Minibinder design against a Chloroflexota response regulatory domain

A phenylalanine on a surface helix was the most distinctive residue of the site on this target, a response regulatory domain-containing protein from Chloroflexota. All structures and changes in binding described here came from computation, not experiment.

Target sequence: MAIPTDTRVLIIDDNSGDASVLQKLLGRMDLAYDVLYDTRTLFDDLARVPKPNVVFLDLEIPGTNGYEVLTIIRSIPDFDGVPVVAYTANSAEMVNCQRAGFHSFMGKPIRSSDFASNLERILNNDPVWEVR

Starting 72-residue binder: GPEETRREVEEMASIDPALIDLEELKKLKKRAYDRAMAYSGESKEQYMRLTITLALLRHEAEEANREAAEAQ

Here is the predicted structure of the unmutated complex.
Amino acid sequence: MAIPTDTRVLIIDDNSGDASVLQKLLGRMDLAYDVLYDTRTLFDDLARVPKPNVVFLDLEIPGTNGYEVLTIIRSIPDFDGVPVVAYTANSAEMVNCQRAGFHSFMGKPIRSSDFASNLERILNNDPVWEVR
Amino acid sequence: GPEETRREVEEMASIDPALIDLEELKKLKKRAYDRAMAYSGESKEQYMRLTITLALLRHEAEEANREAAEAQ
Repeated sequence: MAIPTDTRVLIIDDNSGDASVLQKLLGRMDLAYDVLYDTRTLFDDLARVPKPNVVFLDLEIPGTNGYEVLTIIRSIPDFDGVPVVAYTANSAEMVNCQRAGFHSFMGKPIRSSDFASNLERILNNDPVWEVR
Repeated sequence: GPEETRREVEEMASIDPALIDLEELKKLKKRAYDRAMAYSGESKEQYMRLTITLALLRHEAEEANREAAEAQ
């Protein structure tokens, strides 16, 4: 299965280093992406970004509750059905993420060797629940 | 205004989550969202909070339905 060339990814992460890794991987795959580096005006920011096919949400944004961010994403009608993927260095969050309604979970650091196949699974509604 | 929508949200929130009509919830959420995007200031903020509340309620309703299915 191939990832459609018109796939768009949204990254929500305040750490430019972590966001840069995902951006590099997506760039190698020739996929469009947008990045939101903070969540202070998230409701309005989500209304302005092109509708993504998947959201990667960093749970380690200081001063931000990632579960509240998930709820805000789910409050936006254009984002209904869009998989939201938690990614974090804290594997203890996996069960909470599952209960909160995250589609998938990926541990940091993101492995380049697995990323394309994991993204393909997520886009085909095949959840990924992996720790490192 | 926001008070009318708040009353609608409060009525829906009083229903057993397993019995909430998800299509009516979706319609109410869409309307609250459209209002949040159309207004500014205090009205916008109130509609935003109501939209977020409806998203939480939807999650609770979906969880209640899943738990009911597992109990069978």

That phenylalanine, target F43, lay beside D44 and A47. The site continued over a helix bearing T71, I72, R74 and S75, the following loop with I76, P77 and D80, and a patch formed by R99, A100 and G101. The binder faced it with its second helix (positions 29 to 37) and its third (44 to 62). Each step mutated the best design so far and was compared with it.

A55->F and H59->W, both on the third helix, were predicted to make the binder bind much more weakly. A55 had rested against target R74 and S75, while H59 had hydrogen-bonded to R74 and the R99 backbone and touched A100. No reliable complex emerged, perhaps because the large rings lacked room, and both mutations were dropped.

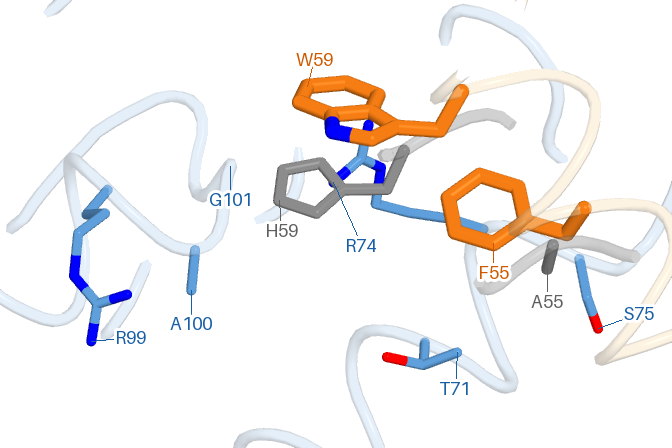
H59->W and A55->F near target R74, S75, R99 and A100, with old side chains in gray, new ones in orange and target residues in blue. Only one of the repeated predictions is pictured each time, with dashes for its possible hydrogen bonds; the description keeps to bonds found in a majority of the models.

With M48->K and H59->F, the design was predicted to bind more tightly and became the best design so far. K48 preserved the methionine's contact with target F43 and added a salt bridge to D44. F59 exchanged the histidine's hydrogen bonds for packing against R74, A100 and G101. Either change could have supplied the gain.

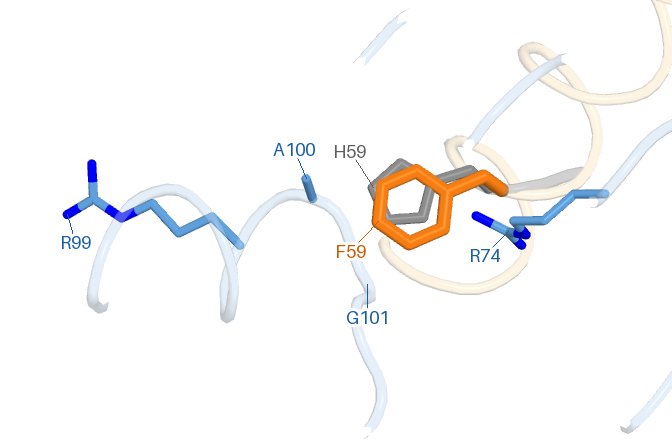
H59->F beside target R74, R99, A100 and G101.

The next step, K29->N with T51->Y, gave a binder predicted to bind far more weakly. K29 had touched target S75, hydrogen-bonded to the R74 backbone and paired with D80, and T51 had sat against F43 and S75. The complex could not be modelled with confidence. Asparagine lacks lysine's reach and charge, and tyrosine may have crowded the interface.

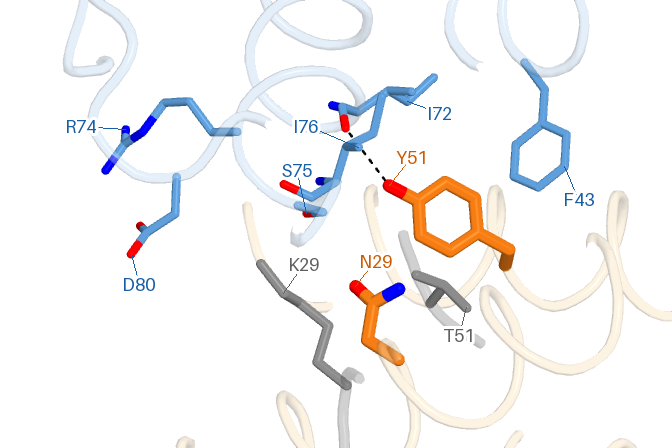
T51->Y and K29->N among target F43, R74, S75 and D80.

K44->H and N65->Q were predicted to tighten binding, and both were carried forward. Binder residue 44 went from a salt bridge with target D44 to a hydrogen bond with it, while residue 65 made no lasting contact in either form. These contacts did not readily explain the improvement.

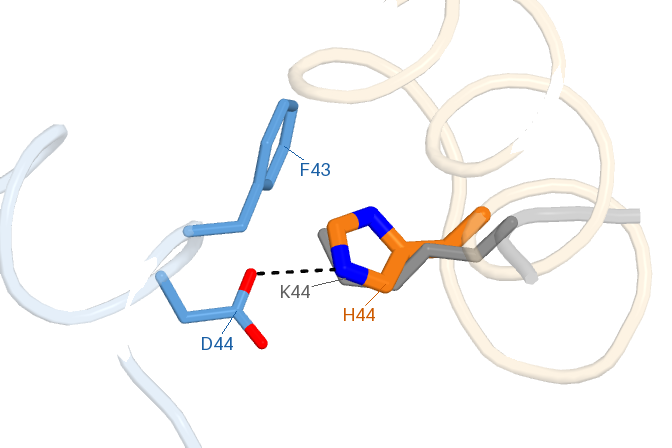
K44->H next to target F43 and D44.

Combining Y33->M with K48->Y produced a design predicted to bind much more weakly. Y33 had bridged target F43, I76 and P77, and K48 also lay against F43. The variant had no dependable placement on the target. Flexible methionine may have been a poor substitute for a flat ring, or tyrosine too bulky at 48.

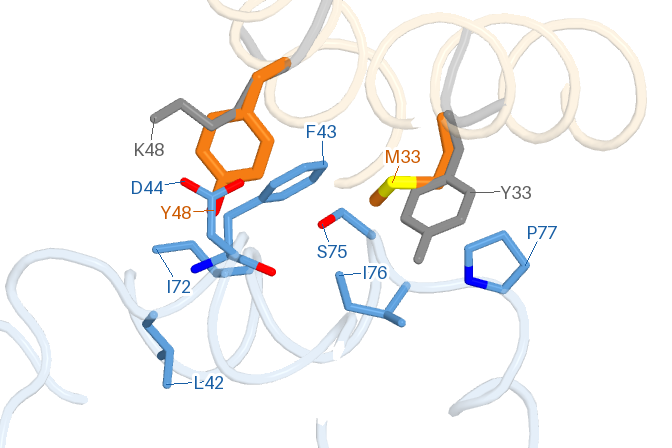
Y33->M and K48->Y, laid onto the earlier design's pose, near target F43, D44, I76 and P77.

Y33->W with T51->Q was predicted to weaken binding sharply. Both mutations enlarged residues that had leaned on target F43, and no trustworthy complex was obtained, so crowding was a possible cause.

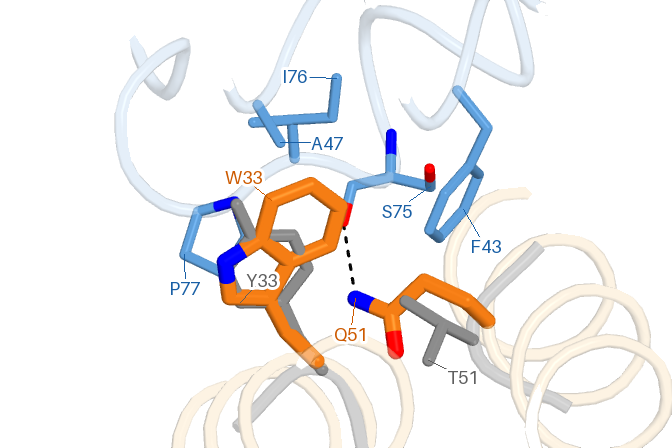
Y33->W and T51->Q around target F43, S75, I76 and P77.

Y33->W was then paired with T51->W, and this binder was predicted to bind far more weakly, again without a convincing pose. The spot where threonine met target F43 and S75 seemed unlikely to hold an indole, though the shared Y33->W could have accounted for both results.

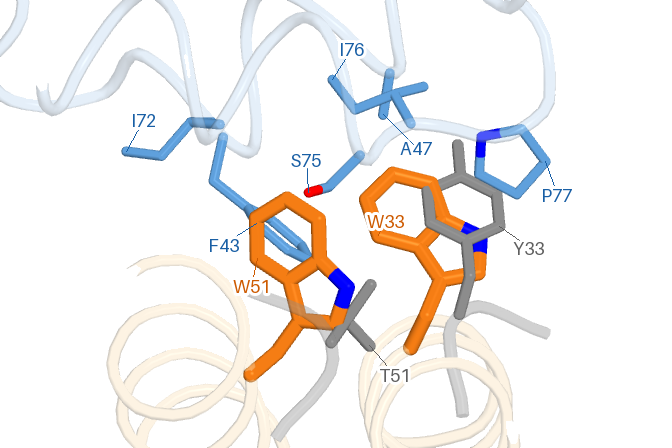
Y33->W and T51->W around target F43, I72, S75 and P77.

A design carrying M37->H, I52->T and A55->Q was predicted to bind more weakly and was set aside. H37 and T52 still met target F43 but lost A47 and I72, respectively, thinning the hydrophobic contact. Q55 and the unchanged L56 picked up T71, yet K29 lost its salt bridge to D80 and T51 its contact with S75. The longer residue at 55 may have shifted the binder.

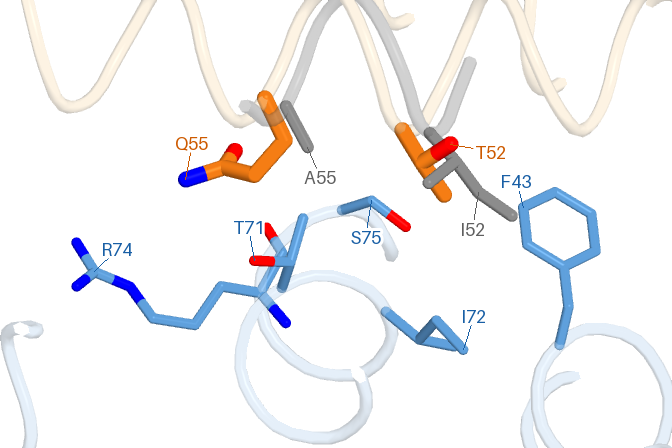
I52->T and A55->Q facing target F43, T71, I72, R74 and S75.

After M37->K, F59->H and E63->Q, the binder was predicted to bind more weakly. K37 no longer held the contacts with target F43 and A47. H59 touched A100 but not G101, without regaining its original hydrogen bonds, and residue 63 gave up a marginal contact with R99. Reduced nonpolar packing was a likely reason.

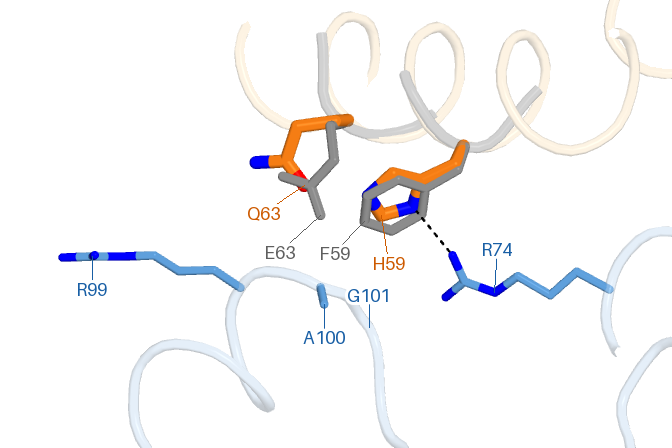
F59->H and E63->Q near target R99, A100 and G101.

Three mutations on the second helix, K26->A, K29->L and A36->E, were together predicted to weaken binding greatly, and no reliable complex was found. They removed two positive charges near target D80, which K29 had paired with and K26 had grazed. They also put a carboxylate where alanine had touched F43, a poor match for an aromatic surface with acidic D44 next door.

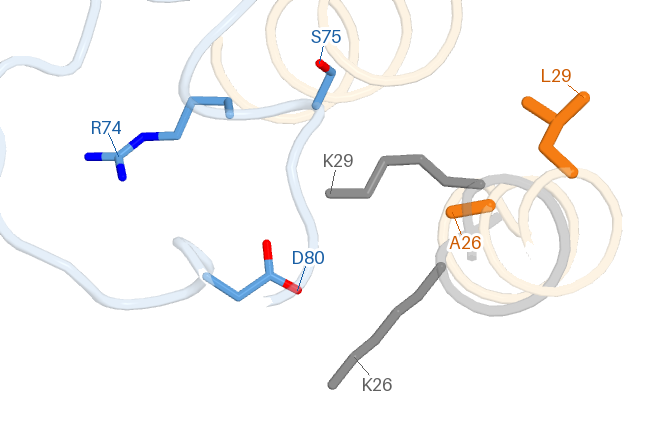
K29->L and K26->A, laid onto the earlier design's pose, near target R74, S75 and D80.

The variant with H44->Y and K48->Q was predicted to bind much more weakly. Y44 kept the hydrogen bond to target D44 and reached F43, where Q48 also remained. Elsewhere, binder I52 lost F43 and L56 gained T71. Removing a positive charge near D44 may have mattered, but the contacts hardly explained so large a drop.

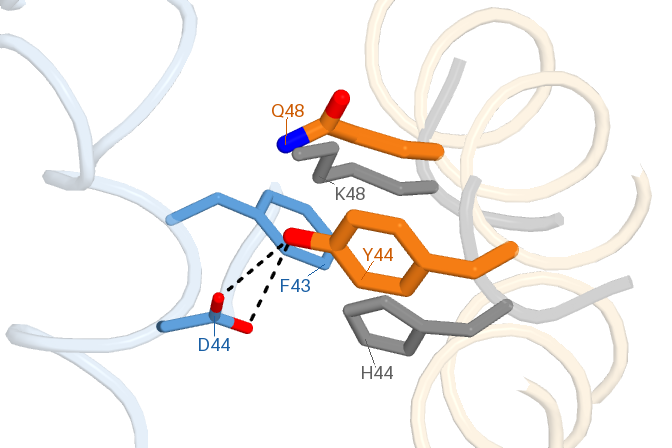
H44->Y and K48->Q beside target F43 and D44.

Y33->F, H44->Y and F59->N came next, and the design was predicted to bind more weakly. F33 retained the tyrosine's contacts and added target A47, and Y44 again met F43 and D44. N59, however, lost A100 and G101 and only brushed T71 and R74. Binder I52 and A55 also parted from I72 and R74, respectively, although L56 gained T71. The missing ring at 59 was a plausible cause.

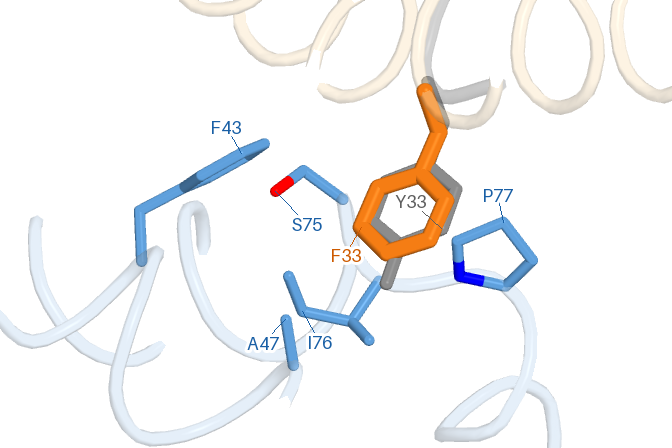
Y33->F against target F43, A47, I76 and P77.

With A55->S and L56->N, the binder was predicted to bind more weakly. S55 formed hydrogen bonds to the backbone of target T71 and S75 but stopped packing against R74, while N56, like the leucine, only skimmed T71. The new bonds may not have repaid the cost of stripping water from a hydroxyl.

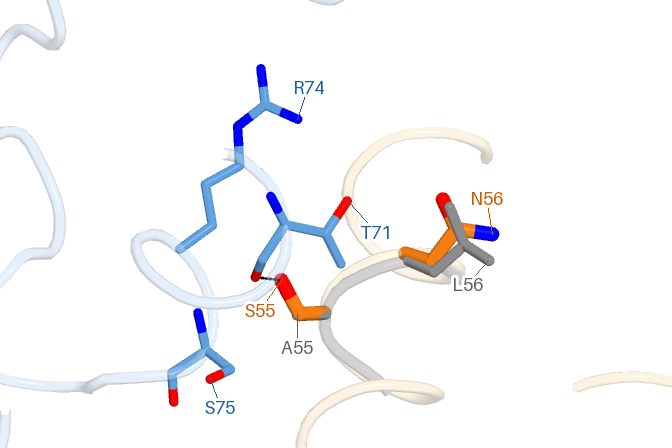
A55->S and L56->N along target T71, R74 and S75.

K29->R and E63->Q yielded a binder predicted to bind more tightly, and it took over as the best design so far. Arginine kept all of the lysine's contacts, and its branched tip, rich in hydrogen-bond donors, also bonded to the backbone of target S75. Residue 63 stayed at the fringe of R99, so R29 was the more visible change, though it was not tested alone.

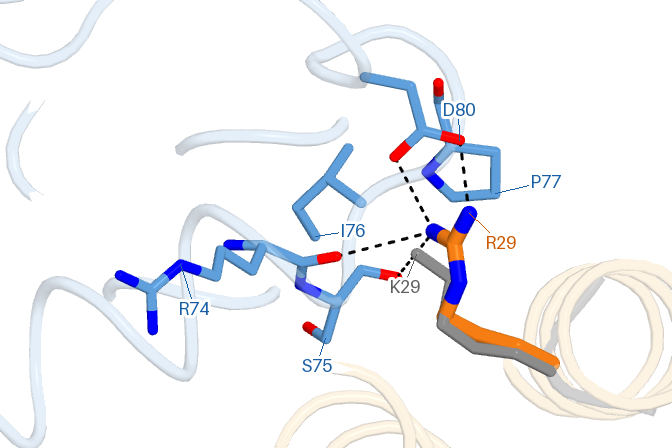
K29->R beside target R74, S75 and D80.

For S14->A with R29->L, binding was predicted to stay about the same, and the design with R29 was retained. Residue 14, on the first helix, lay away from the target. L29 surrendered the arginine's hydrogen bonds, salt bridge and S75 contact but settled against target P77, while binder M37 regained A47. Nonpolar packing may have offset the polar losses, suggesting that leucine alone had not caused the earlier drop with K29->L.

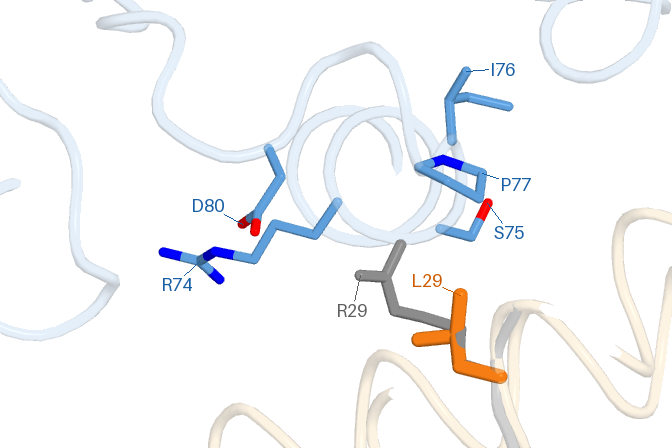
R29->L near target R74, S75, P77 and D80.

M37->R, A55->L and L56->R left the design predicted to bind far more weakly. R37 touched target A47 instead of F43, L55 spread onto T71, and R56 remained peripheral. Meanwhile, binder R29 lost its R74 hydrogen bond and S75 packing, and I52 lost F43. As with glutamine, extra bulk at 55 may have pushed the helices out of place.

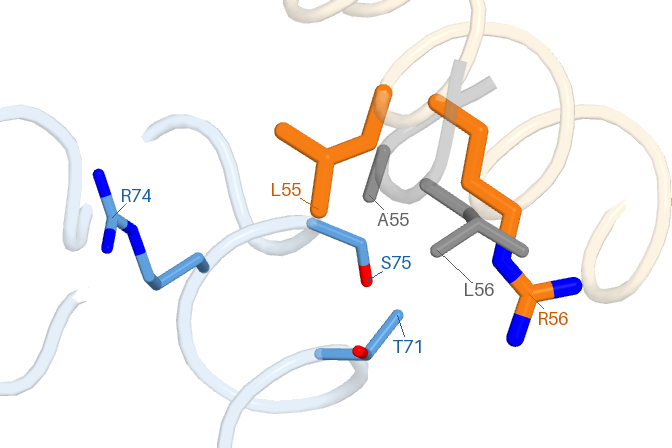
A55->L and L56->R opposite target T71, R74 and S75.

The pair T51->I and F59->M was predicted to weaken binding substantially. I51 kept the threonine's partners, but M59 moved off target A100 and G101 toward L70 and T71. Binder A36 and M37 both left F43, R29 traded its S75 hydrogen bond for contact with P77, and E45 came close to the like-charged D44. The interface appeared to have shifted, at a cost that a restored salt bridge from K48 to D44 did not cover.

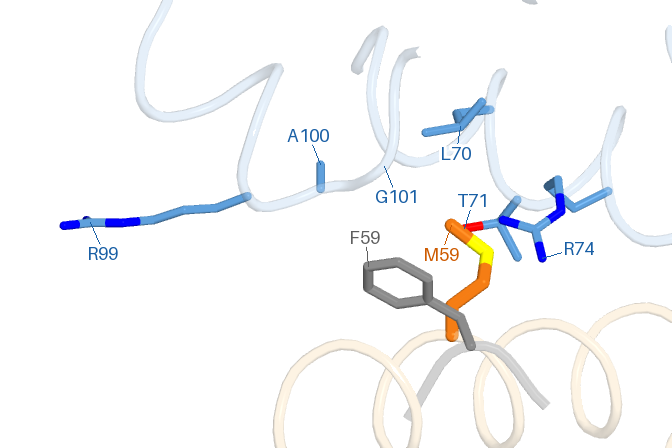
F59->M among target L70, T71, R74, A100 and G101.

With E11->A, Y39->S and L56->A, the binder was predicted to bind more tightly, and all three were kept. Residue 11 on the first helix and residue 39 in a loop had no steady target contact, and A56 was as marginal to target T71 as the leucine had been. Binder M37 regained A47, while R29 lost its S75 hydrogen bond. The contacts offered no clear explanation, although alanine's preference for helices might have helped.

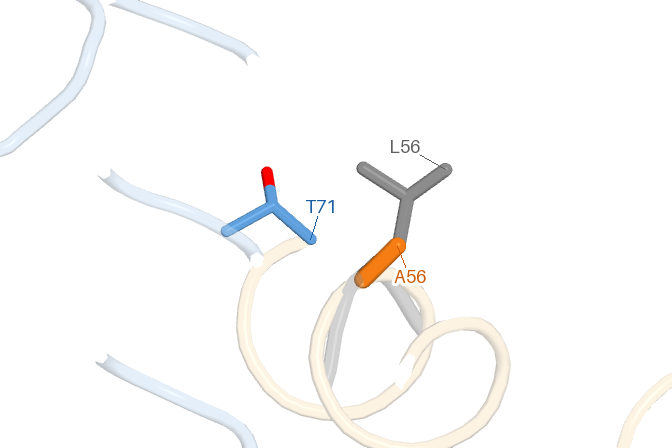
L56->A next to target T71.

That design was the best overall and was predicted to bind much more tightly than the start, with a confidently modelled interface. It carried E11->A, K29->R, Y39->S, K44->H, M48->K, L56->A, H59->F, E63->Q and N65->Q.

Final binder: GPEETRREVEAMASIDPALIDLEELKKLRKRAYDRAMASSGESHEQYKRLTITLAALRFEAEQAQREAAEAQ

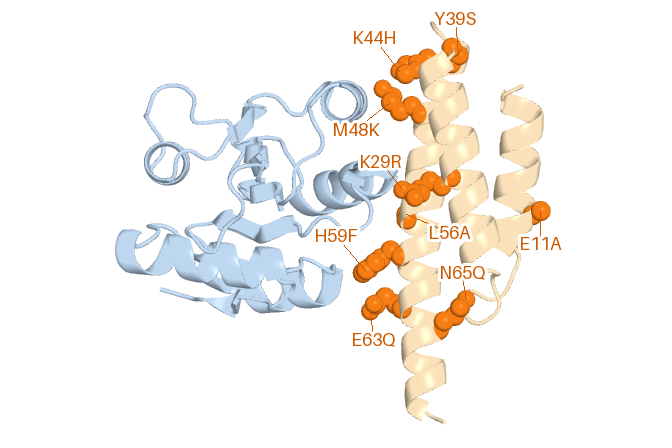
The final complex, with the target in pale blue, the binder in pale orange and side chains that differ from the start as orange spheres.

Overall, the predictions favored a binder that surrounded target F43 with Y33, A36, M37, the stem of K48, T51 and I52, with Y33 extending to I76 and P77. They favored small residues at binder positions 51 and 55, specifically threonine and alanine against target S75, and phenylalanine at 59 over R74, A100 and G101. At the edges, binder H44 hydrogen-bonded to target D44, K30 touched P77, and R29 and R58 paired with D80, although leucine could stand in at 29.

The predictions argued against added bulk at binder positions 51 and 55, tryptophan or methionine at 33, polar or charged replacements at 36, 37 and 52, tyrosine at 44, and giving up lysine at 48 or phenylalanine at 59. Because every mutation was tested alongside others, these preferences remained inferences.